# Fitting an antibody to aconitate hydratase 2

An aspartate, set in a loop just ahead of a serine and a proline, is the most distinctive residue of this site on aconitate hydratase 2 from Gammaproteobacteria. The binder is an antibody Fv, numbered sequentially along each chain.

Target sequence: MLADYKQHSAERAEKGIPPKPLTAEQVAQLVKLLQSAVPEEGDLLLQLLTHHVPSGVDDAAKIKAEFLDHIAQQKADSPLITREEAVRLLGTMQGDITYSH

Starting design: VH: EVQLQESGPSLVKPSQTLSLTCSVTGDSRRNGAWSWIRKFPGNKLEYMGYISFKGRTKYHPSLKSRISITRDTSKNQHYLQLSSVTTEDTATYYCANYIGSYWGEGTLVTVSA VL: DIVLTQSPATLSVTPGDSVSLSCRASQSVIAFIHWYQQKSHESPRLLIKYTDELMSGIPSRFSGSGSGTDFTLSINSVETEDFGMYFCQQTFFYPKTFGGGTKLEIK

Computed backbone of the complex, before any changes:
Amino acid sequence: MLADYKQHSAERAEKGIPPKPLTAEQVAQLVKLLQSAVPEEGDLLLQLLTHHVPSGVDDAAKIKAEFLDHIAQQKADSPLITREEAVRLLGTMQGDITYSH
Amino acid sequence: EVQLQESGPSLVKPSQTLSLTCSVTGDSRRNGAWSWIRKFPGNKLEYMGYISFKGRTKYHPSLKSRISITRDTSKNQHYLQLSSVTTEDTATYYCANYIGSYWGEGTLVTVSA
Amino acid sequence: DIVLTQSPATLSVTPGDSVSLSCRASQSVIAFIHWYQQKSHESPRLLIKYTDELMSGIPSRFSGSGSGTDFTLSINSVETEDFGMYFCQQTFFYPKTFGGGTKLEIK
């Protein structure tokens, strides 16, 4: 998933265009990778979760919000994301105007 | 390749502190969180907790008052301390990475007078 | 805590038989189930992560399926090295929990 997404992102950057938003399946895989505990991938995983998930009622956004909500409630865990980061990310999803296209 | 090995005493008296070391070899210091798991007589496994690559800990609620997981990144080691042990803490203790793809060999710790 | 119930507790088979081991969660864990094998005097070995993702080096006769609360580990044509304990683990909820195990033994 990450290698394919890095290649996709690089190809679009050569054309001066942003990568496509993550699909619901890609976000579900991203959630699994947040349990990998590989520090070198952590920043990219958090960047993808933060900036590359469609906003609103998209299935990708629902998966992201559910996962973050469970971490914020201390019902779920990841070694790569703290409770405080999960709360902050949920707050940006509710008030993030940049994704209200 | 990552390898883990537990070390420490195999016999501990009740009310004492159980202390174990996990030594990690291979390119492992940057691999994130390290866990402790124990297996009781009768094949019951319990996830005890972990320490993250940033040094944050999270513990099983039933152990929260007695457990400490710490690390020394310069030695590639992480440590388990379990205070006030009873015979119910007799188990084989394993260290593992967070996802569970690498496990130590395990060390049997018997708590007995 | 999420309770994982494995059944049967013991499964006696002859090499060559195909088997299915069940893991049932007390509430949905989506697909966050791992399967471990533990042979006598060995450490647990991760066979399958996230329901159906076979780990590198694990024989293709092992497979996993399920979602939500009901999960299955399948072994096509059991081999003599497959006998031992099998544990499921859920990793979605805190704390992580293990099932009670299924012992796969020779008939």

All structures and binding effects here are computed, not measured. Each round mutates the parent sequence, the best design so far, and is judged against it. The starting design has no reliably modelled binding position.

## The heavy-chain loops and light-chain CDR-L2

Round 1 combines heavy-chain G32E and I99L with light-chain Y50V. If these mutations are made, the binder is predicted to bind the target less well. Neither version docks convincingly, so contacts cannot explain the loss, and no single mutation can be blamed.

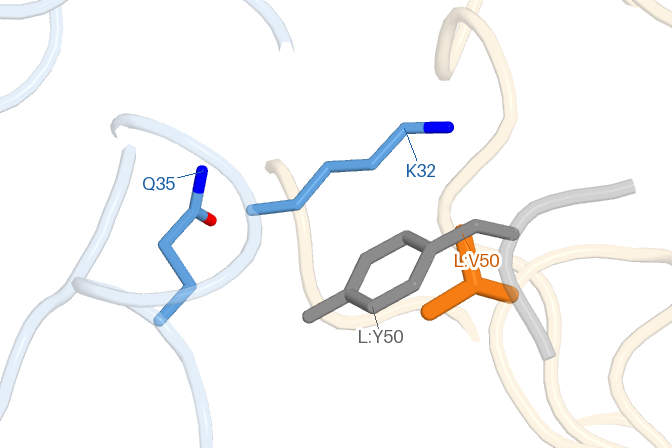
Light-chain Y50V near target Lys32 and Gln35, with the old side chain gray, the new one orange and target residues blue. In every panel, a dashed line is a polar contact in that particular model; the description keeps to bonds found in a majority of the models.

In round 2, heavy-chain Y98P in CDR-H3 likely makes the binder looser than the parent sequence. The binding position remains uncertain. Proline removes an aromatic ring and constrains the backbone, and either could be costly.

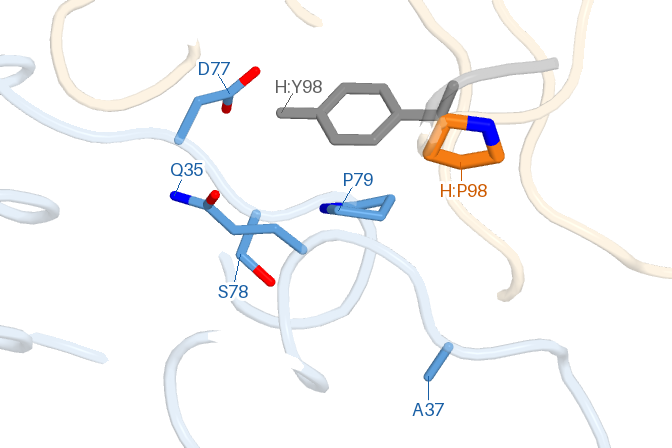
Heavy-chain Y98P with target Gln35, Asp77 and Pro79.

Round 3 tests heavy-chain F53A in CDR-H2, and the predicted outcome is a complex of about the same stability. The alanine rests against target Pro39, but this small contact brings no clear advantage, and the parent sequence stays.

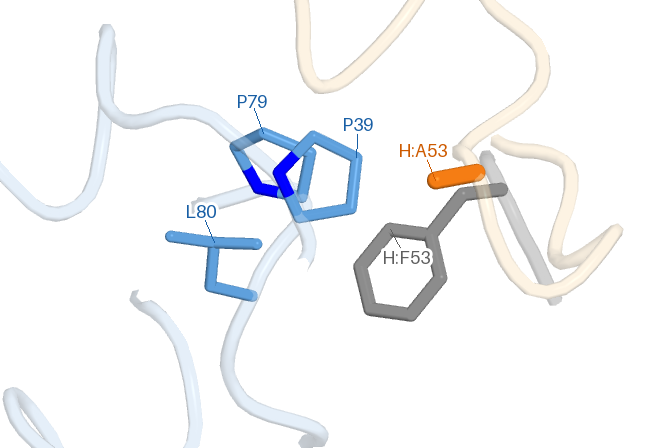
Heavy-chain F53A with target Pro39, Pro79 and Leu80.

## The target helices and the edge of the loop

Round 4 makes light-chain F32W in CDR-L1, and modelling suggests that the binder gains affinity. Where the phenylalanine version has no dependable placement, tryptophan lies against target Val31, Lys32 and Gln35. Its broader ring plausibly covers more of the valine and the hydrocarbon stems of the other two. F32W is carried forward.

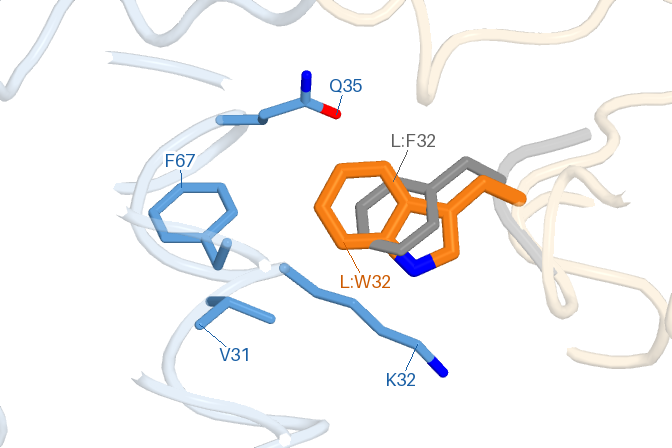
Light-chain F32W with target Val31, Lys32 and Gln35.

If light-chain Y50L is made, as in round 5, the binder is predicted to bind far worse. In the parent sequence, this tyrosine leans on target Lys32 and hydrogen-bonds to its backbone and to Gln35. Leucine has neither a flat ring nor a hydroxyl, which may be why the model no longer settles on an arrangement.

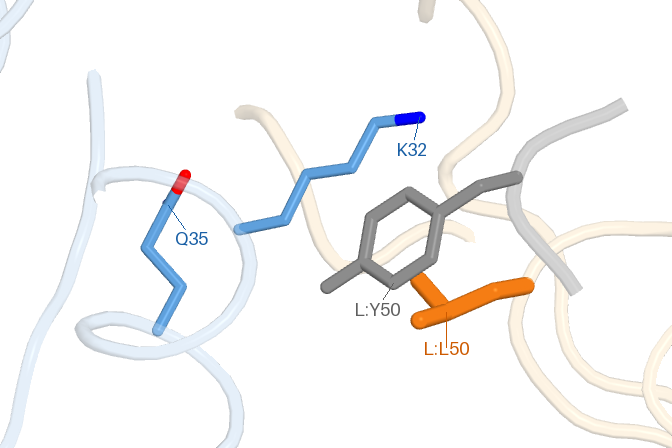
Light-chain Y50L with target Lys32 and Gln35.

In round 6, light-chain F92H in CDR-L3 is expected to give a looser binder. The phenylalanine packs against target His70, whereas the histidine variant cannot be placed with confidence. A smaller, more polar ring may make a poorer packing partner.

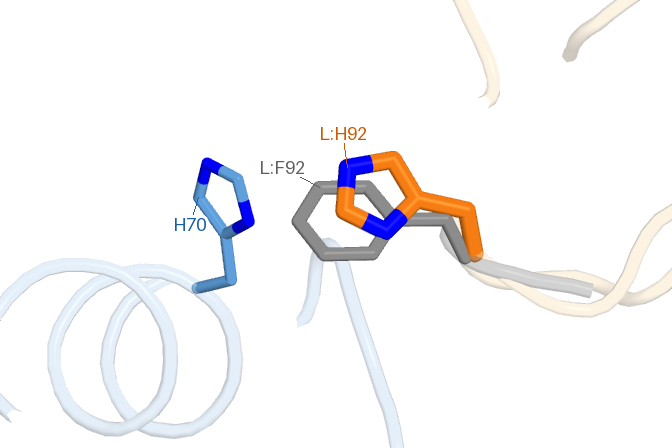
Light-chain F92H with target His70.

Round 7 joins heavy-chain S52I and R56L with light-chain T91S, and the computed outcome is a greatly destabilized complex. In the parent sequence, heavy-chain Ser52 grazes target Pro79, while heavy-chain Arg56 hydrogen-bonds to the Pro79 backbone and contacts Thr82. The backbone of light-chain Thr91 bonds to target Gln35. The variant has no reliable placement. Leucine cannot replace arginine's hydrogen bond, but the mutations are not tested separately.

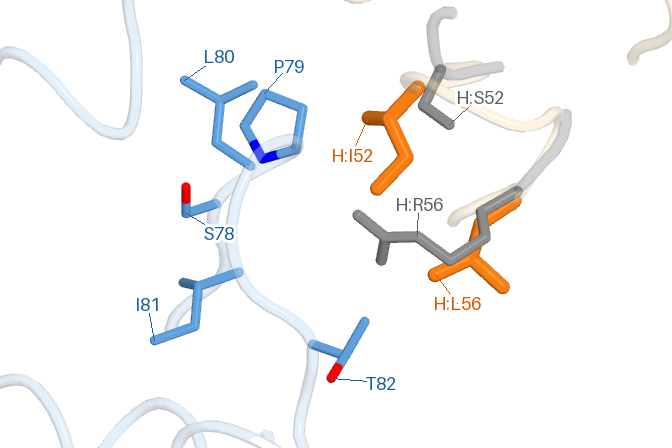
Heavy-chain R56L and S52I, laid onto the parent's pose, with target Ser78 through Thr82.

Upon light-chain Y50I in round 8, modelling suggests a large loss of affinity. The tyrosine's contacts with target Lys32 and Gln35 again give way to uncertain docking. With leucine and isoleucine faring alike, hydrophobic bulk alone appears insufficient here.

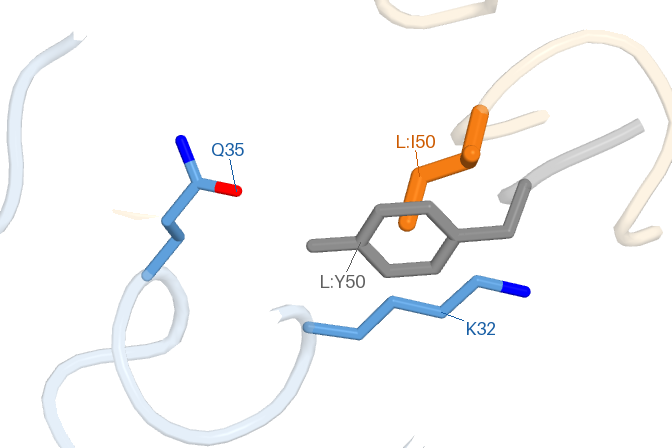
Light-chain Y50I with target Lys32 and Gln35.

If light-chain F92Y is made, in round 9, the binder is predicted to bind far better. Tyrosine keeps the packing against target His70, adds a hydrogen bond to it and reaches Ala76. Set beside F92H, this suggests that the position favors a full-sized ring with a polar tip. The gain comes despite hydrogen bonds lost elsewhere: heavy-chain Tyr98 to target Asp77, and light-chain Tyr50 and Thr91 to target Gln35. F92Y joins the parent sequence.

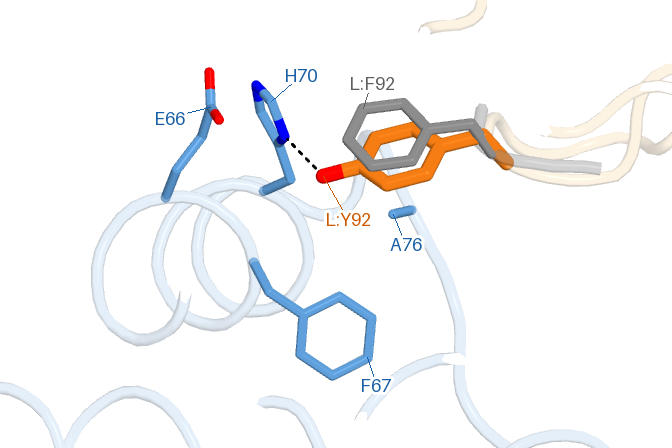
Light-chain F92Y with target Phe67, His70 and Ala76.

In round 10, heavy-chain A33N and I99T with light-chain A31D likely make a tighter binder. Heavy-chain Asn33 packs against target Pro79, which alanine only brushes, and heavy-chain Thr99 keeps isoleucine's contact with target Ser36. Light-chain Asp31 forms a salt bridge with target Lys32, where alanine has no lasting contact.

However, light-chain Glu53 loses its own bridge to Lys32, so the lysine changes partners. Light-chain Tyr94 also gains contact with target Ala76. The benefit cannot be assigned to one mutation, and all three are carried forward.

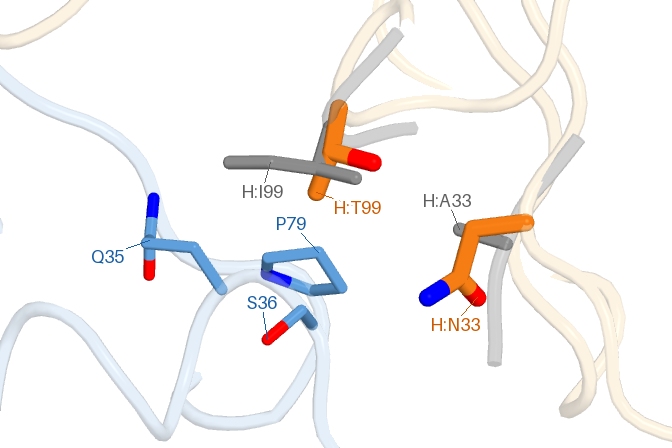
Heavy-chain I99T and A33N with target Gln35, Ser36 and Pro79.

## Around target Asp77

Round 11 tests heavy-chain K58R, whose predicted outcome is an essentially unchanged complex. Both side chains pack against target Asp77 and form a salt bridge with it. Arginine adds hydrogen bonds to the backbone of target Gln74 and Ala76, and heavy-chain Arg30 comes to touch target Val38. The shared positive charge may be what matters, and lysine stays.

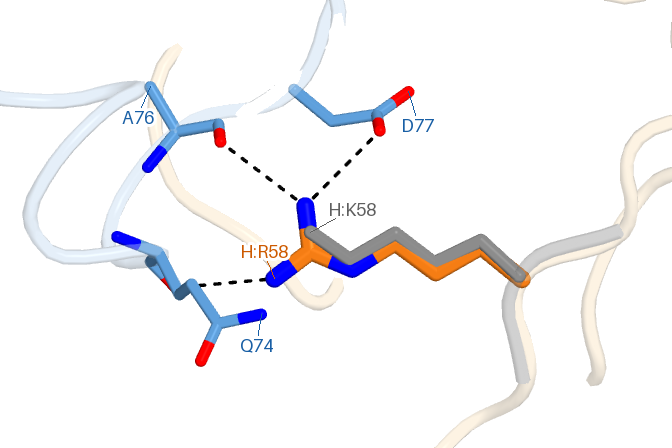
Heavy-chain K58R with target Gln74, Ala76 and Asp77.

Modelling suggests that the binder retains its affinity upon light-chain Y94W in round 12. Either residue packs against target Asp77 and makes a backbone-to-backbone hydrogen bond with Lys75, which needs no particular ring. Tryptophan gives up target Ala76, but light-chain Tyr92 picks up that contact. The mutation is not kept.

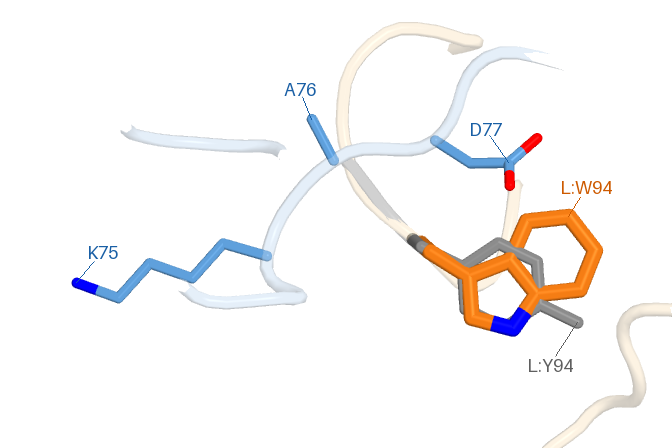
Light-chain Y94W with target Lys75, Ala76 and Asp77.

If heavy-chain K58R and light-chain Y94W are combined with light-chain D52N, as in round 13, the binder is predicted to bind about equally well. The first two repeat their earlier contacts, and light-chain position 52 stays clear of the target either way. Light-chain Tyr92 again gains target Ala76, while light-chain Phe93 loses His70. The parent sequence stands.

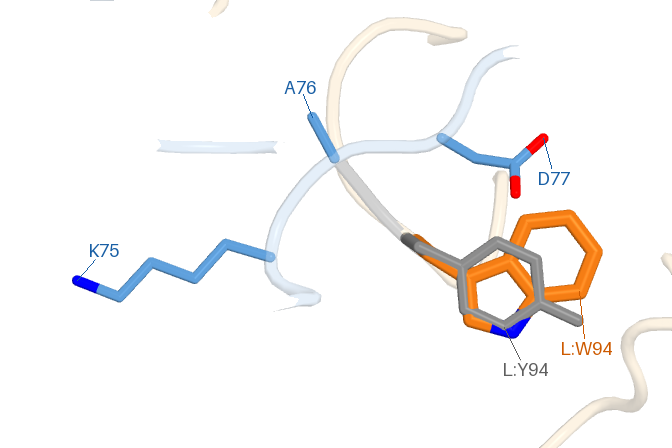
Light-chain Y94W with target Lys75, Ala76 and Asp77.

## Between target Gln35 and Pro79

In round 14, heavy-chain Y98S with light-chain W32M and Y50Q likely makes a looser binder. Serine loses the tyrosine's packing against target Gln35 and Pro79. Methionine keeps target Lys32 but not Val31 or Gln35, while glutamine preserves the contact with Lys32. Heavy-chain Thr99 also leaves target Ser36.

New contacts from heavy-chain Asn33, Ser52 and Phe53, to target Ala37, Pro79 and Val38 respectively, do not compensate. Lost aromatic surface is a plausible cause, though each mutation's share is unknown.

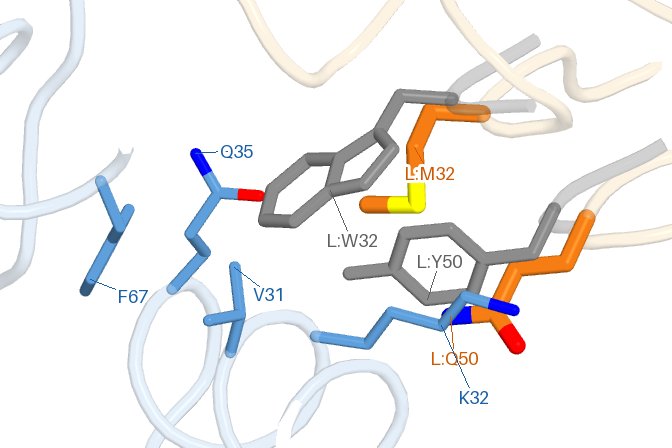
Light-chain W32M and Y50Q with target Val31, Lys32 and Gln35.

The computed outcome of light-chain T91L, in round 15, is a complex about as stable as before. Neither residue holds a steady contact with the target, which probably explains the tolerance. Threonine stays.

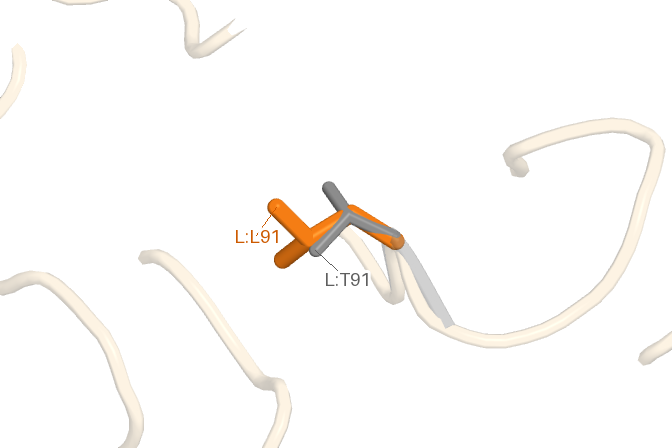
Light-chain T91L, with no target residue close enough to draw.

Upon heavy-chain Y98H in round 16, modelling suggests that affinity is retained. Histidine only skims target Gln35 and Pro79, where tyrosine packs against them, so close packing here seems dispensable. Unlike the proline and serine of earlier variants, histidine is still aromatic, which may suffice. The parent sequence keeps tyrosine.

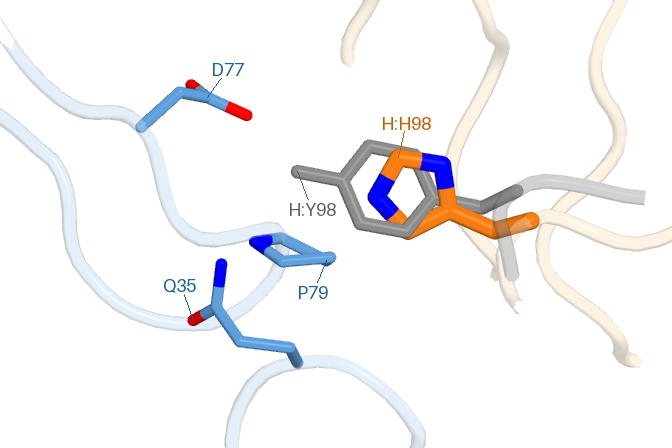
Heavy-chain Y98H with target Gln35, Asp77 and Pro79.

If heavy-chain N33R, Y50V and R56I are made together, in round 17, the binder is predicted to bind worse. Arginine at 33 maintains contact with target Pro79. Valine at 50 loses the tyrosine's hydrogen bond to target Asp77 and its packing against Asp77 and Pro79. Isoleucine at 56 merely grazes Pro79, giving up arginine's salt bridge to Asp77, hydrogen bonds to the Ser78 and Pro79 backbone, and contact with Thr82.

Heavy-chain Lys58 gains a bond to the target Ala76 backbone but stops packing against Asp77. Stripping polar partners from this loop probably explains the loss, although no mutation is isolated.

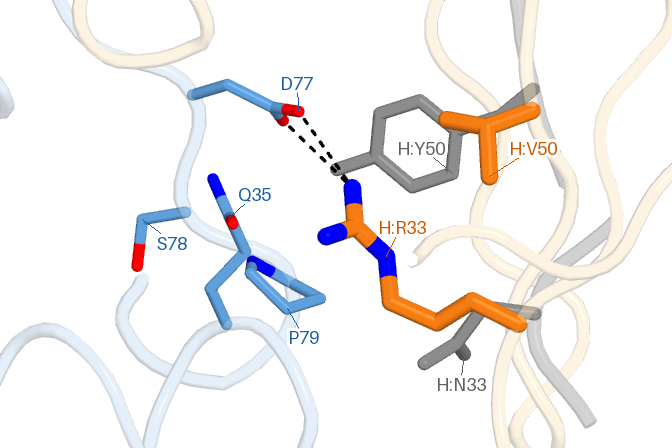
Heavy-chain N33R and Y50V with target Asp77, Ser78 and Pro79.

## The assembled interface

The best design overall comes from round 10 and carries heavy-chain A33N and I99T with light-chain A31D, F32W and F92Y. It is predicted to bind far better than the starting design, and its interface is modelled with confidence.

Final design: VH: EVQLQESGPSLVKPSQTLSLTCSVTGDSRRNGNWSWIRKFPGNKLEYMGYISFKGRTKYHPSLKSRISITRDTSKNQHYLQLSSVTTEDTATYYCANYTGSYWGEGTLVTVSA VL: DIVLTQSPATLSVTPGDSVSLSCRASQSVIDWIHWYQQKSHESPRLLIKYTDELMSGIPSRFSGSGSGTDFTLSINSVETEDFGMYFCQQTYFYPKTFGGGTKLEIK

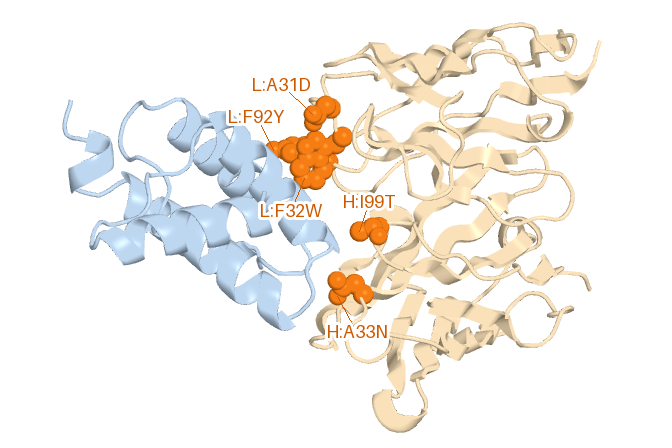
The whole final complex, with the target pale blue, the binder pale orange and side chains that differ from the start as orange spheres.

On the target helices, the predictions favor large aromatic residues: light-chain Trp32 across Val31, Lys32 and Gln35, light-chain Tyr50 against Lys32, and light-chain Tyr92 packing against Phe67 and His70 while hydrogen-bonding to the latter. An acidic partner for Lys32, here light-chain Asp31, fits this surface, though its separate value is untested.

At the target loop, they favor positive charge and hydrogen-bond donors around Asp77, supplied by heavy-chain Arg56, Tyr50 and either lysine or arginine at 58. Light-chain position 94 accepts tyrosine or tryptophan, heavy-chain 98 accepts tyrosine or histidine, and light-chain 91 tolerates leucine.

The predictions disfavor aliphatic residues at light-chain 50, histidine at light-chain 92 and proline at heavy-chain 98. On evidence from combined mutations only, they also argue against replacing heavy-chain Tyr50 or Arg56 with purely hydrophobic side chains.